Antibody Fv design against an Actinomycetes thioredoxin family protein

The target is a thioredoxin family protein from Actinomycetes, or possibly one domain of it: MTRQRRQIILLTQADCALCDHAKRVLVRVAADHPLAVEEIGLDTPAGRDLAVRHGVLFAPGVLLDGTPFGYGRLSEKKLRKALTRHAPPRTHE

The starting Fv, numbered sequentially along each chain, is: VH: EVQLVESGGGLVQPGGSLRLSCAASGFTLSDYSMNWVRQAPGKGLEWVANIHRYTNKPYYVDSVRGRFTISRDNAKNSLYLQMNSLRAEDTAVYYCARFYTFTIIPNEEPDAYWGQGTLVTVSS VL: DIQMTQSPSTLSASVGDRVTITCRASQSIRSSLAWYQQKPRKAPKLLIYKASNLQSGVPSRFSGSGSGTEFTLTISSLQPDDFATYYCQQSYSDTSTFGGGTKVEIK

The two are predicted to dock like this:
């Protein structure tokens, strides 16, 4: 049975140690879970809109399958736990 | 097979209006940011407008803001450019395009697709 | 808007020459730079994505380098099929922009 690739949107800014940490976590998790990770800069119009829309207060922001997962320091344990659940239907806005 | 086919170009007088269409096949258009790019005769490429796949908001180059409207019809899998108050400097071949996206994971070869273009001539 | 300054605007070269084209962004675009080749009356063809990655079917004599604000396209040994116009494009921002183009002409 082929598992569905889970979508991550990573909202980032320059000179961001927590963004670098999040990328390392995502690389490790991607070895065990099929992920698609897109990075969007918070200094872009779309990045700002997504941050406001989803309540991301500071970098990095993480959206999982179109819904807010968290912001700030990304927890690998929390992410792996969320990925063992069925993906919710994507929210279209 | 992914295809983008533009239509609706033609000759129009200054101050006139024209509606360009782009029919997409081989992919769901609403899953991607979609763009209009133009090229005046003998000139370079100029990005005109896009509609963003995650925000669903339009963005425009300054020279067309307030005159052009990008939109899409998901049921018809089509992209549109409504062009009003046309000027001679709007004369160009207009392309519909899906650009590659910036990704971290997976490091897959992205796809970028362009139509063959439709000519808009704004002349008295 | 992010401005893309491409140089040179025109380049005369012979078959076998090494060709270098540069592109500068007015602010960091990280690695979100593409290179396109365009021939007369044709749509642009993607050569390089993410600054340095070669698209399938593009000959290995093409290479890209750079990040941040400074980027280079290199053709290691120019071939007859390579006489064309080349554009850089940033797609970091939603208001994507192109460089002014470089026409590579036979010397």
């Amino acid at each position: 049975m082929t598992r569905q690739r889970r979508q991550i949107i990573l909202l980032t800014q320059a000179d961001c140690a927590l963004c670098d940490h999040a990328k390392r976590v995502l690389v490790r998790v991607a070895a065990d879970h099929p992920l698609a990770v897109e990075e969007i800069g918070l200094d872009t119009p779309a990045g700002r809109d997504l941050a406001v829309r989803h309540g991301v207060l500071f970098a990095p922001g993480v959206l999982l399958d179109g819904t807010p997962f968290g912001y700030g320091r990304l927890s690998e344990k929390k992410l792996r736990k969320a990925l063992t659940r069925h993906a919710p239907p994507r929210t279209h806005e | 097979e992914v295809q983008l086919v533009e239509s609706g170009g033609g000759l129009v007088q200054p101050g006139g209006s024209l509606r360009l269409s782009c029919a997409a096949s081989g992919f769901t258009l609403s899953d991607y940011s979609m763009n209009w790019v133009r090229q005046a005769p003998g000139k370079g490429l100029e990005w005109v407008a896009n509609i963003h796949r995650y925000t669903n908001k339009p963005y425009y180059v300054d020279s067309v803001r307030g005159r052009f409207t990008i939109s899409r019809d998901n049921a018809k899998n089509s992209l549109y450019l409504q062009m009003n108050s046309l000027r001679a400097e709007d004369t160009a071949v207009y392309y519909c395009a899906r650009f590659y996206t910036f990704t971290i994971i997976p490091n897959e070869e992205p796809d970028a697709y362009w139509g063959q273009g439709t000519l808009v001539t704004v002349s008295s | 808007d992010i401005q893309m300054t491409q140089s040179p605007s025109t380049l005369s070269a012979s078959v076998g020459d090494r060709v270098t084209i540069t592109c500068r962004a007015s602010q960091s675009i990280r690695s979100s730079l593409a290179w396109y080749q365009q021939k007369p009356r044709k749509a642009p063809k993607l050569l390089i994505y993410k600054a340095s990655n070669l698209q399938s079917g593009v000959p290995s004599r093409f290479s890209g380098s750079g990040s941040g604000t400074e980027f280079t396209l290199t053709i290691s040994s120019l071939q007859p099929d390579d006489f064309a116009t080349y554009y850089c494009q940033q797609s970091y921002s939603d208001t994507s922009t192109f460089g002014g183009g470089t026409k590579v002409e036979i010397k």

Nothing here is measured in a lab: every structure and every effect is a computed prediction.

Heavy-chain R53→K with light-chain D94→Y yields a much looser predicted binder than the starting design, the first incumbent. The lysine keeps the salt bridge to target E38. The tyrosine gives up a hydrogen bond to the backbone of target A46 and reaches E38 instead, while the pose shifts and heavy-chain Y54 loses its hold on E38. The larger ring may be crowding its neighbors.

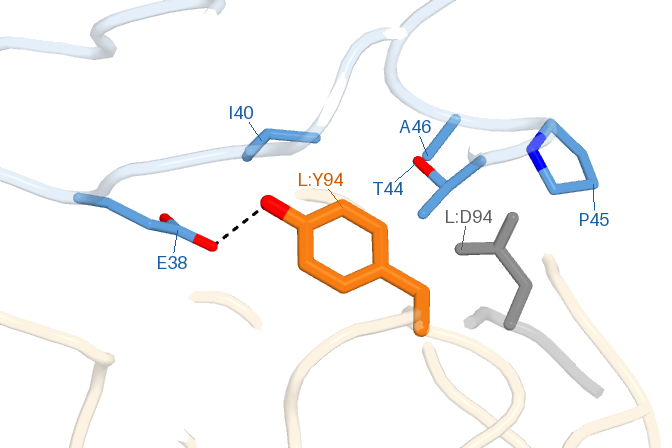
Light-chain D94→Y near target E38, I40 and A46, with the old side chain gray, the new one orange and target residues blue. Each close-up shows one of several predicted models, with close polar atoms joined by dashes; only those that persist from model to model count as bonds in the text.

Predicted affinity following heavy-chain F102→Y and light-chain Y92→S decreases sharply. The original light-chain tyrosine lies against target D43 and T44 and hydrogen-bonds to D43; serine, probably too short, makes no lasting contact. In CDR-H3, the new tyrosine only grazes target E39, where phenylalanine rested firmly. Either loss could be responsible.

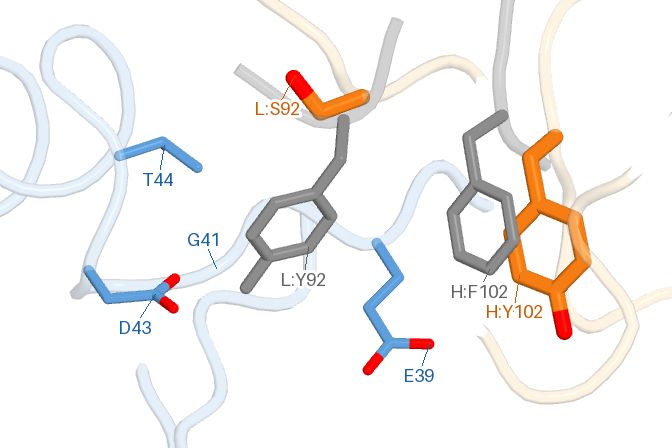
Light-chain Y92→S and heavy-chain F102→Y with target E39, G41, D43 and T44.

Combining heavy-chain T103→N and I105→K with light-chain R30→I appears to impair binding severely in the prediction. Heavy-chain I105 sat among target L26, V27, A30 and V37, a nonpolar patch ill-suited to a charge. Both new heavy-chain residues merely brush target R5, the pose moves, and CDR-H3 loses its backbone pairing with target V37. Removing the light-chain arginine also forfeits a salt bridge to target E39 and a hydrogen bond to T12.

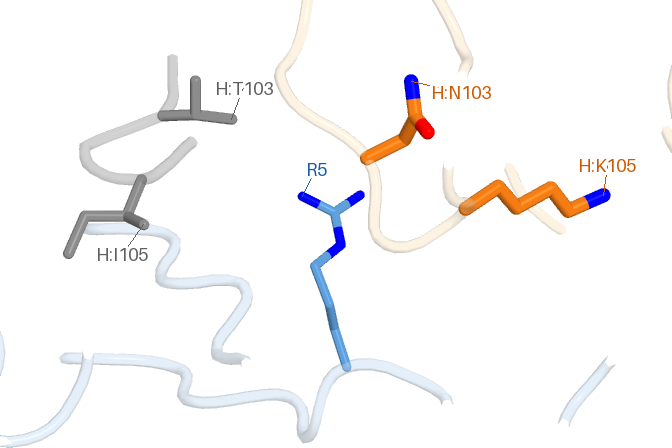
Heavy-chain I105→K and T103→N near target R5, with the old binder laid onto the new pose.

When heavy-chain N56→G and light-chain I29→V and D94→P are introduced, the modelled complex is weaker. The first two positions make no stable target contact before or after. Proline still meets target A46 but cannot reproduce the aspartate's hydrogen bond, and heavy-chain Y54 again lets go of target E38.

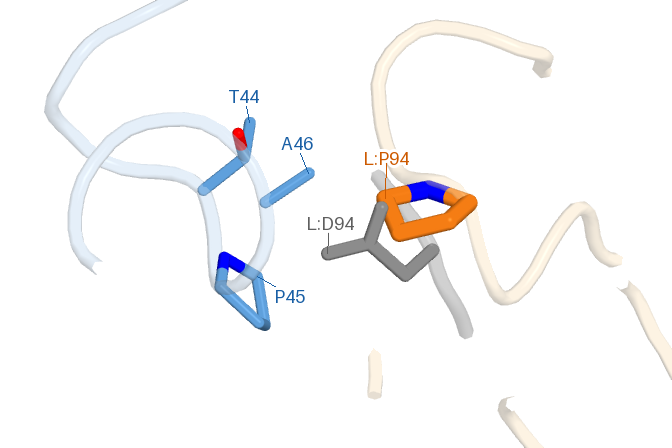
Light-chain D94→P beside target T44, P45 and A46.

Heavy-chain Y54→R with light-chain S93→D and D94→W yields a far looser predicted binder. The mutant has no reliable pose, so its contacts cannot be read. Plausible liabilities are a charge where heavy-chain Y54 covered target I9, I40 and L50, and a bulky ring beside target P45 and A46.

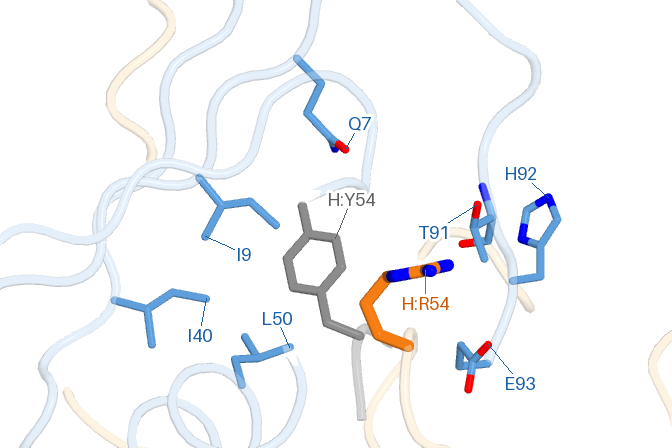
Heavy-chain Y54→R, laid onto the earlier design's pose, near target Q7, I9, I40 and L50.

Predicted affinity following heavy-chain H52→N and Y54→L and light-chain I29→V increases, and this mutant becomes the incumbent. Leucine keeps the nonpolar contacts with target I9 and L50 while dropping the tyrosine's hydrogen bonds to Q7 and E38, which suggests those bonds are dispensable. The asparagine hardly reaches target A46, and the valine stays off the interface. Light-chain R30 also no longer sits close to the like charge of target K23. No single mutation can claim the gain.

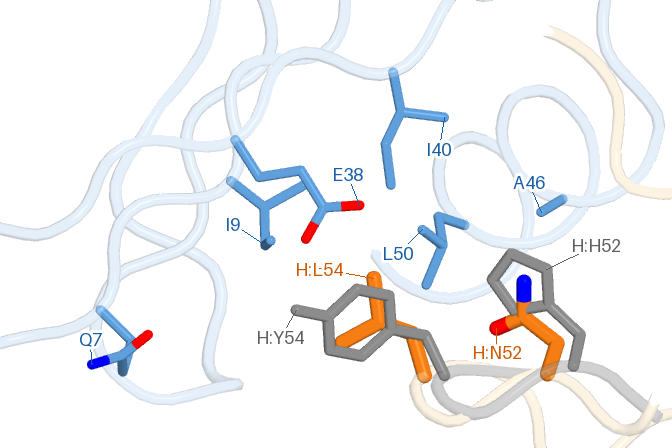
Heavy-chain Y54→L and H52→N with target Q7, I9, E38, I40, A46 and L50.

Pairing heavy-chain T103→P with light-chain D94→S appears to impair predicted binding greatly, leaving no dependable pose. The threonine only skimmed target V37 and E38, but proline could distort the backbone just before heavy-chain I104 pairs with V37. Serine, meanwhile, replaces an aspartate that hydrogen-bonded to target A46.

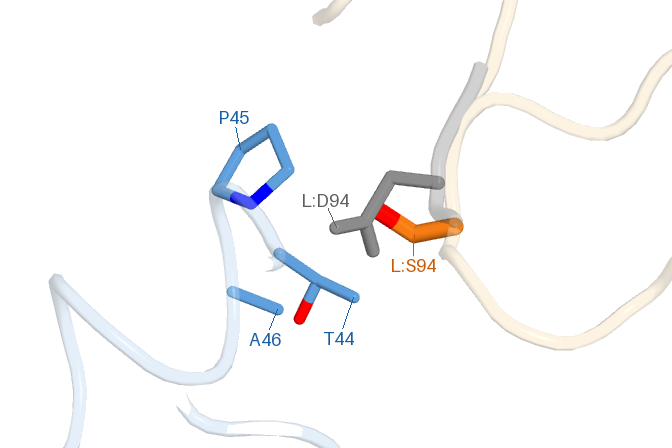
Light-chain D94→S, laid onto the earlier design's pose, beside target T44, P45 and A46.

When heavy-chain Y100→P and F102→M are introduced, the modelled complex is tighter, and both are carried forward. Phenylalanine simply leaned on target E39, whereas methionine forms a backbone-to-backbone hydrogen bond with it, extending CDR-H3's pairing along the target strand. Neither residue at heavy-chain position 100 holds the target. The proline may help set the loop's shape, or the flexible methionine may let the backbone approach.

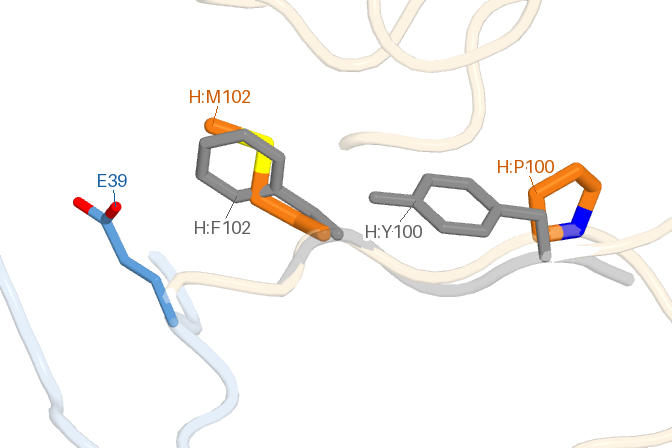
Heavy-chain F102→M and Y100→P with target E39.

Heavy-chain L54→F with T101→D yields a looser predicted binder. Phenylalanine keeps target I9 and reaches E38 and I40, but leaves L50. The aspartate puts a negative charge close to target E38, which threonine touched only lightly, so repulsion is a likely contributor.

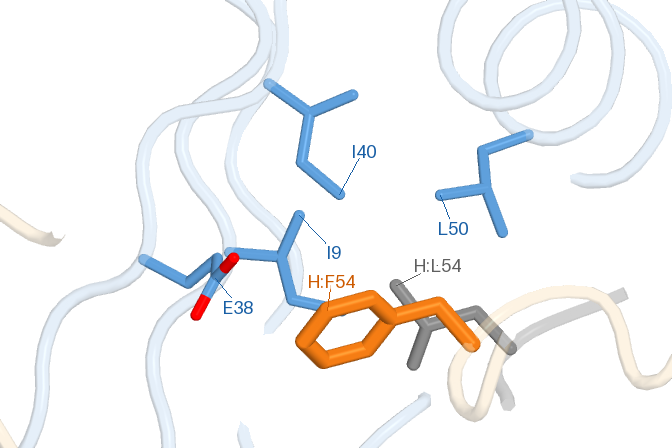
Heavy-chain L54→F among target I9, E38, I40 and L50.

Predicted affinity following light-chain S91→Y and S93→T increases, making this mutant the incumbent. Threonine, with its extra methyl, settles against target T44, which serine only brushed. Light-chain position 91 has no lasting target contact either way, so any effect there is presumably indirect. Light-chain R30 gains a salt bridge to target D43, while light-chain D94 loses its hydrogen bond to target A46.

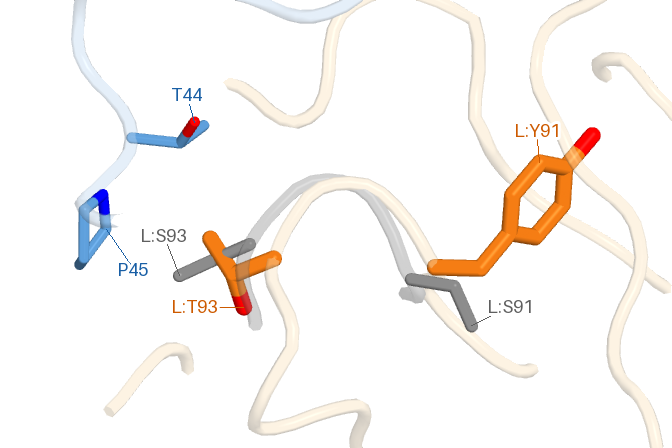
Light-chain S93→T and S91→Y near target T44 and P45.

Combining heavy-chain D31→L with light-chain Y92→M appears to impair predicted binding. The leucine, at a position previously clear of the target, just grazes target H92. Methionine loses the tyrosine's broad contact with target G41, D43 and T44 and has no hydroxyl to offer D43. As with serine earlier, light-chain R30 also loses a hydrogen bond to target T12, so the ring may help position that arginine.

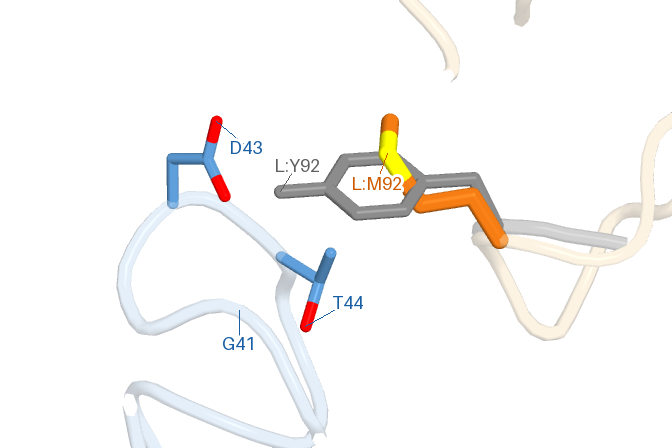
Light-chain Y92→M with target G41, D43 and T44.

When heavy-chain N56→I and I104→Y and light-chain R30→N are introduced, the modelled complex is much weaker. Heavy-chain position 56 stays out of contact. The tyrosine retains backbone pairing with target V37 but loses the isoleucine's contacts with L10 and E39. The asparagine keeps nothing of the arginine's network: salt bridges to target E39 and D43, hydrogen bonds to T12 and contact with Q13. That looks the largest loss, though it is not tested alone.

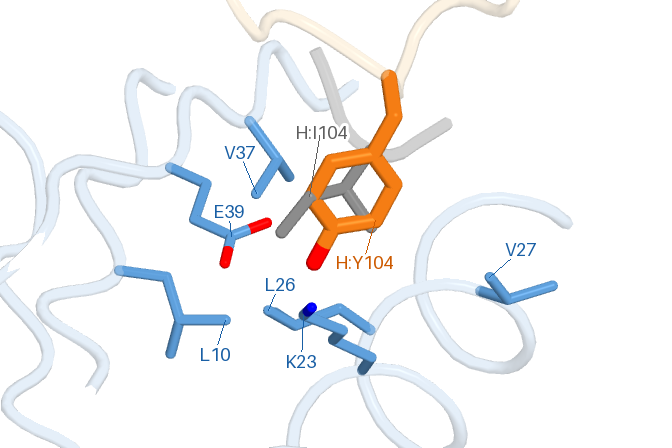
Heavy-chain I104→Y among target L10, K23, L26, V27, V37 and E39.

Heavy-chain L54→Y and N56→G with light-chain D94→P yield a looser predicted binder. The restored tyrosine keeps target I9 and L50, adds I40 and hydrogen-bonds to E38. Proline meets target A46 more fully than the aspartate now does, and glycine makes no contact. Apart from heavy-chain T55 slipping off target D49, the contacts offer little explanation.

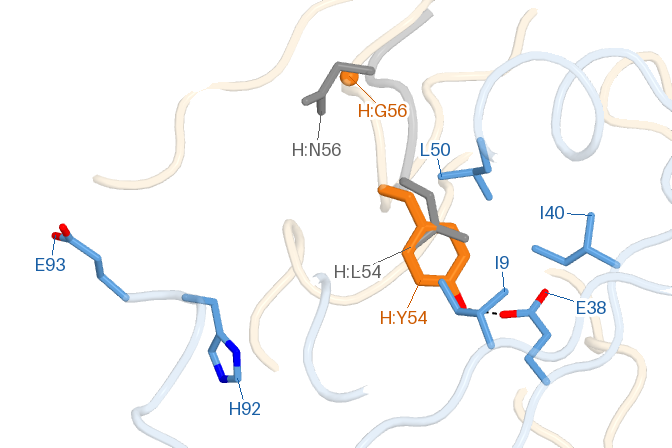
Heavy-chain L54→Y and N56→G near target I9, E38, I40 and L50.

Predicted affinity following heavy-chain L54→Y and T101→P decreases. The tyrosine makes the same added contacts. Proline loses the threonine's contact with target E38, by now a firm one, and neighboring heavy-chain M102 stops resting against target E39. A disturbed CDR-H3 backbone could contribute.

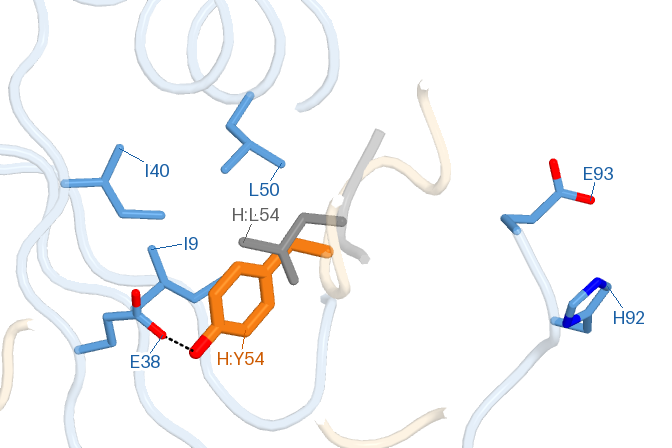
Heavy-chain L54→Y with target I9, E38, I40 and L50.

Pairing heavy-chain L54→Y with light-chain T93→A appears to impair predicted binding. Alanine scarcely reaches target T44, which threonine covered. The tyrosine again hydrogen-bonds to target E38, and light-chain D94 recovers its bond to target A46, yet these do not compensate. Each return to tyrosine fares worse despite its extra contacts, although always alongside other mutations.

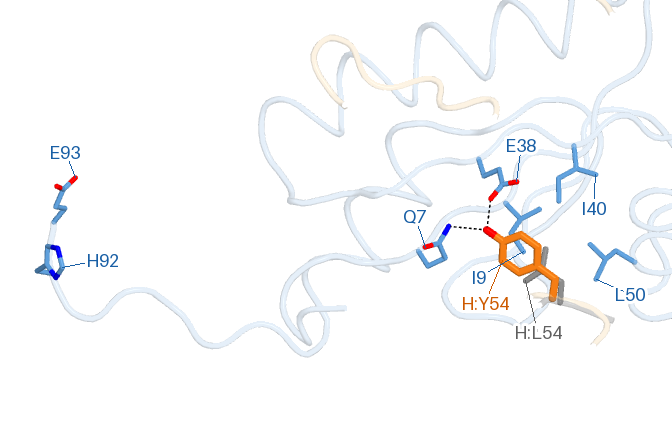
Heavy-chain L54→Y near target Q7, I9, E38, I40 and L50.

When heavy-chain D31→S and light-chain D94→Y are introduced, the modelled complex is far weaker. The serine, like the aspartate it replaces, stays clear of the target. The tyrosine rests on target A46 and hydrogen-bonds to E38, but heavy-chain I104 loses its backbone pairing with target V37. As in the first mutant, this ring may gain local contacts at the expense of the overall fit.

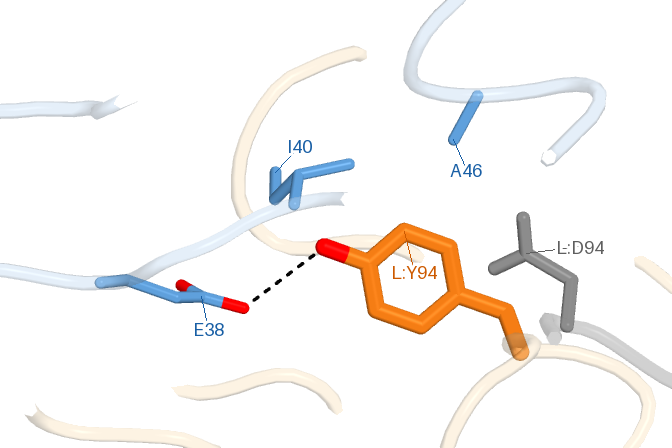
Light-chain D94→Y with target E38, I40 and A46.

The best design is the last incumbent, with a confidently modelled interface and predicted binding far stronger than at the start. It carries heavy-chain H52→N, Y54→L, Y100→P and F102→M and light-chain I29→V, S91→Y and S93→T.

Its sequence is: VH: EVQLVESGGGLVQPGGSLRLSCAASGFTLSDYSMNWVRQAPGKGLEWVANINRLTNKPYYVDSVRGRFTISRDNAKNSLYLQMNSLRAEDTAVYYCARFPTMTIIPNEEPDAYWGQGTLVTVSS VL: DIQMTQSPSTLSASVGDRVTITCRASQSVRSSLAWYQQKPRKAPKLLIYKASNLQSGVPSRFSGSGSGTEFTLTISSLQPDDFATYYCQQYYTDTSTFGGGTKVEIK

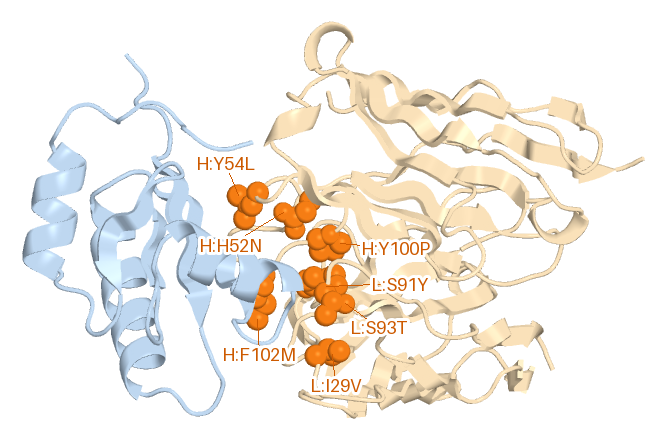
The whole final complex, target pale blue and binder pale orange, with side chains that differ from the start as orange spheres.

Since every mutant combines mutations, preferences at single positions remain inferences. The predictions favor a CDR-H3 that pairs its backbone with the target strand, through heavy-chain M102 to target E39 and heavy-chain I104 to target V37. Aliphatic side chains suit heavy-chain positions 104 and 105, facing the target's nonpolar surface around L10, A30 and V37. They also favor leucine at heavy-chain position 54, against target I9 and L50.

Around these contacts, the favored design complements the target's charges: light-chain R30 meets target E39 and D43, while heavy-chain R53, K57 and E108 meet target E38, D49 and R5, respectively. The target loop at D43 and T44 is best served by light-chain Y92, with both ring and hydroxyl, and light-chain T93.

The predictions argue against an acid near target E38, a positive charge at heavy-chain position 54 or 105, proline at heavy-chain position 101 or 103, and removing light-chain R30 or Y92. They also favor keeping light-chain D94: its final contact is slight, but every mutant replacing it fares worse, and those with bulky rings far worse.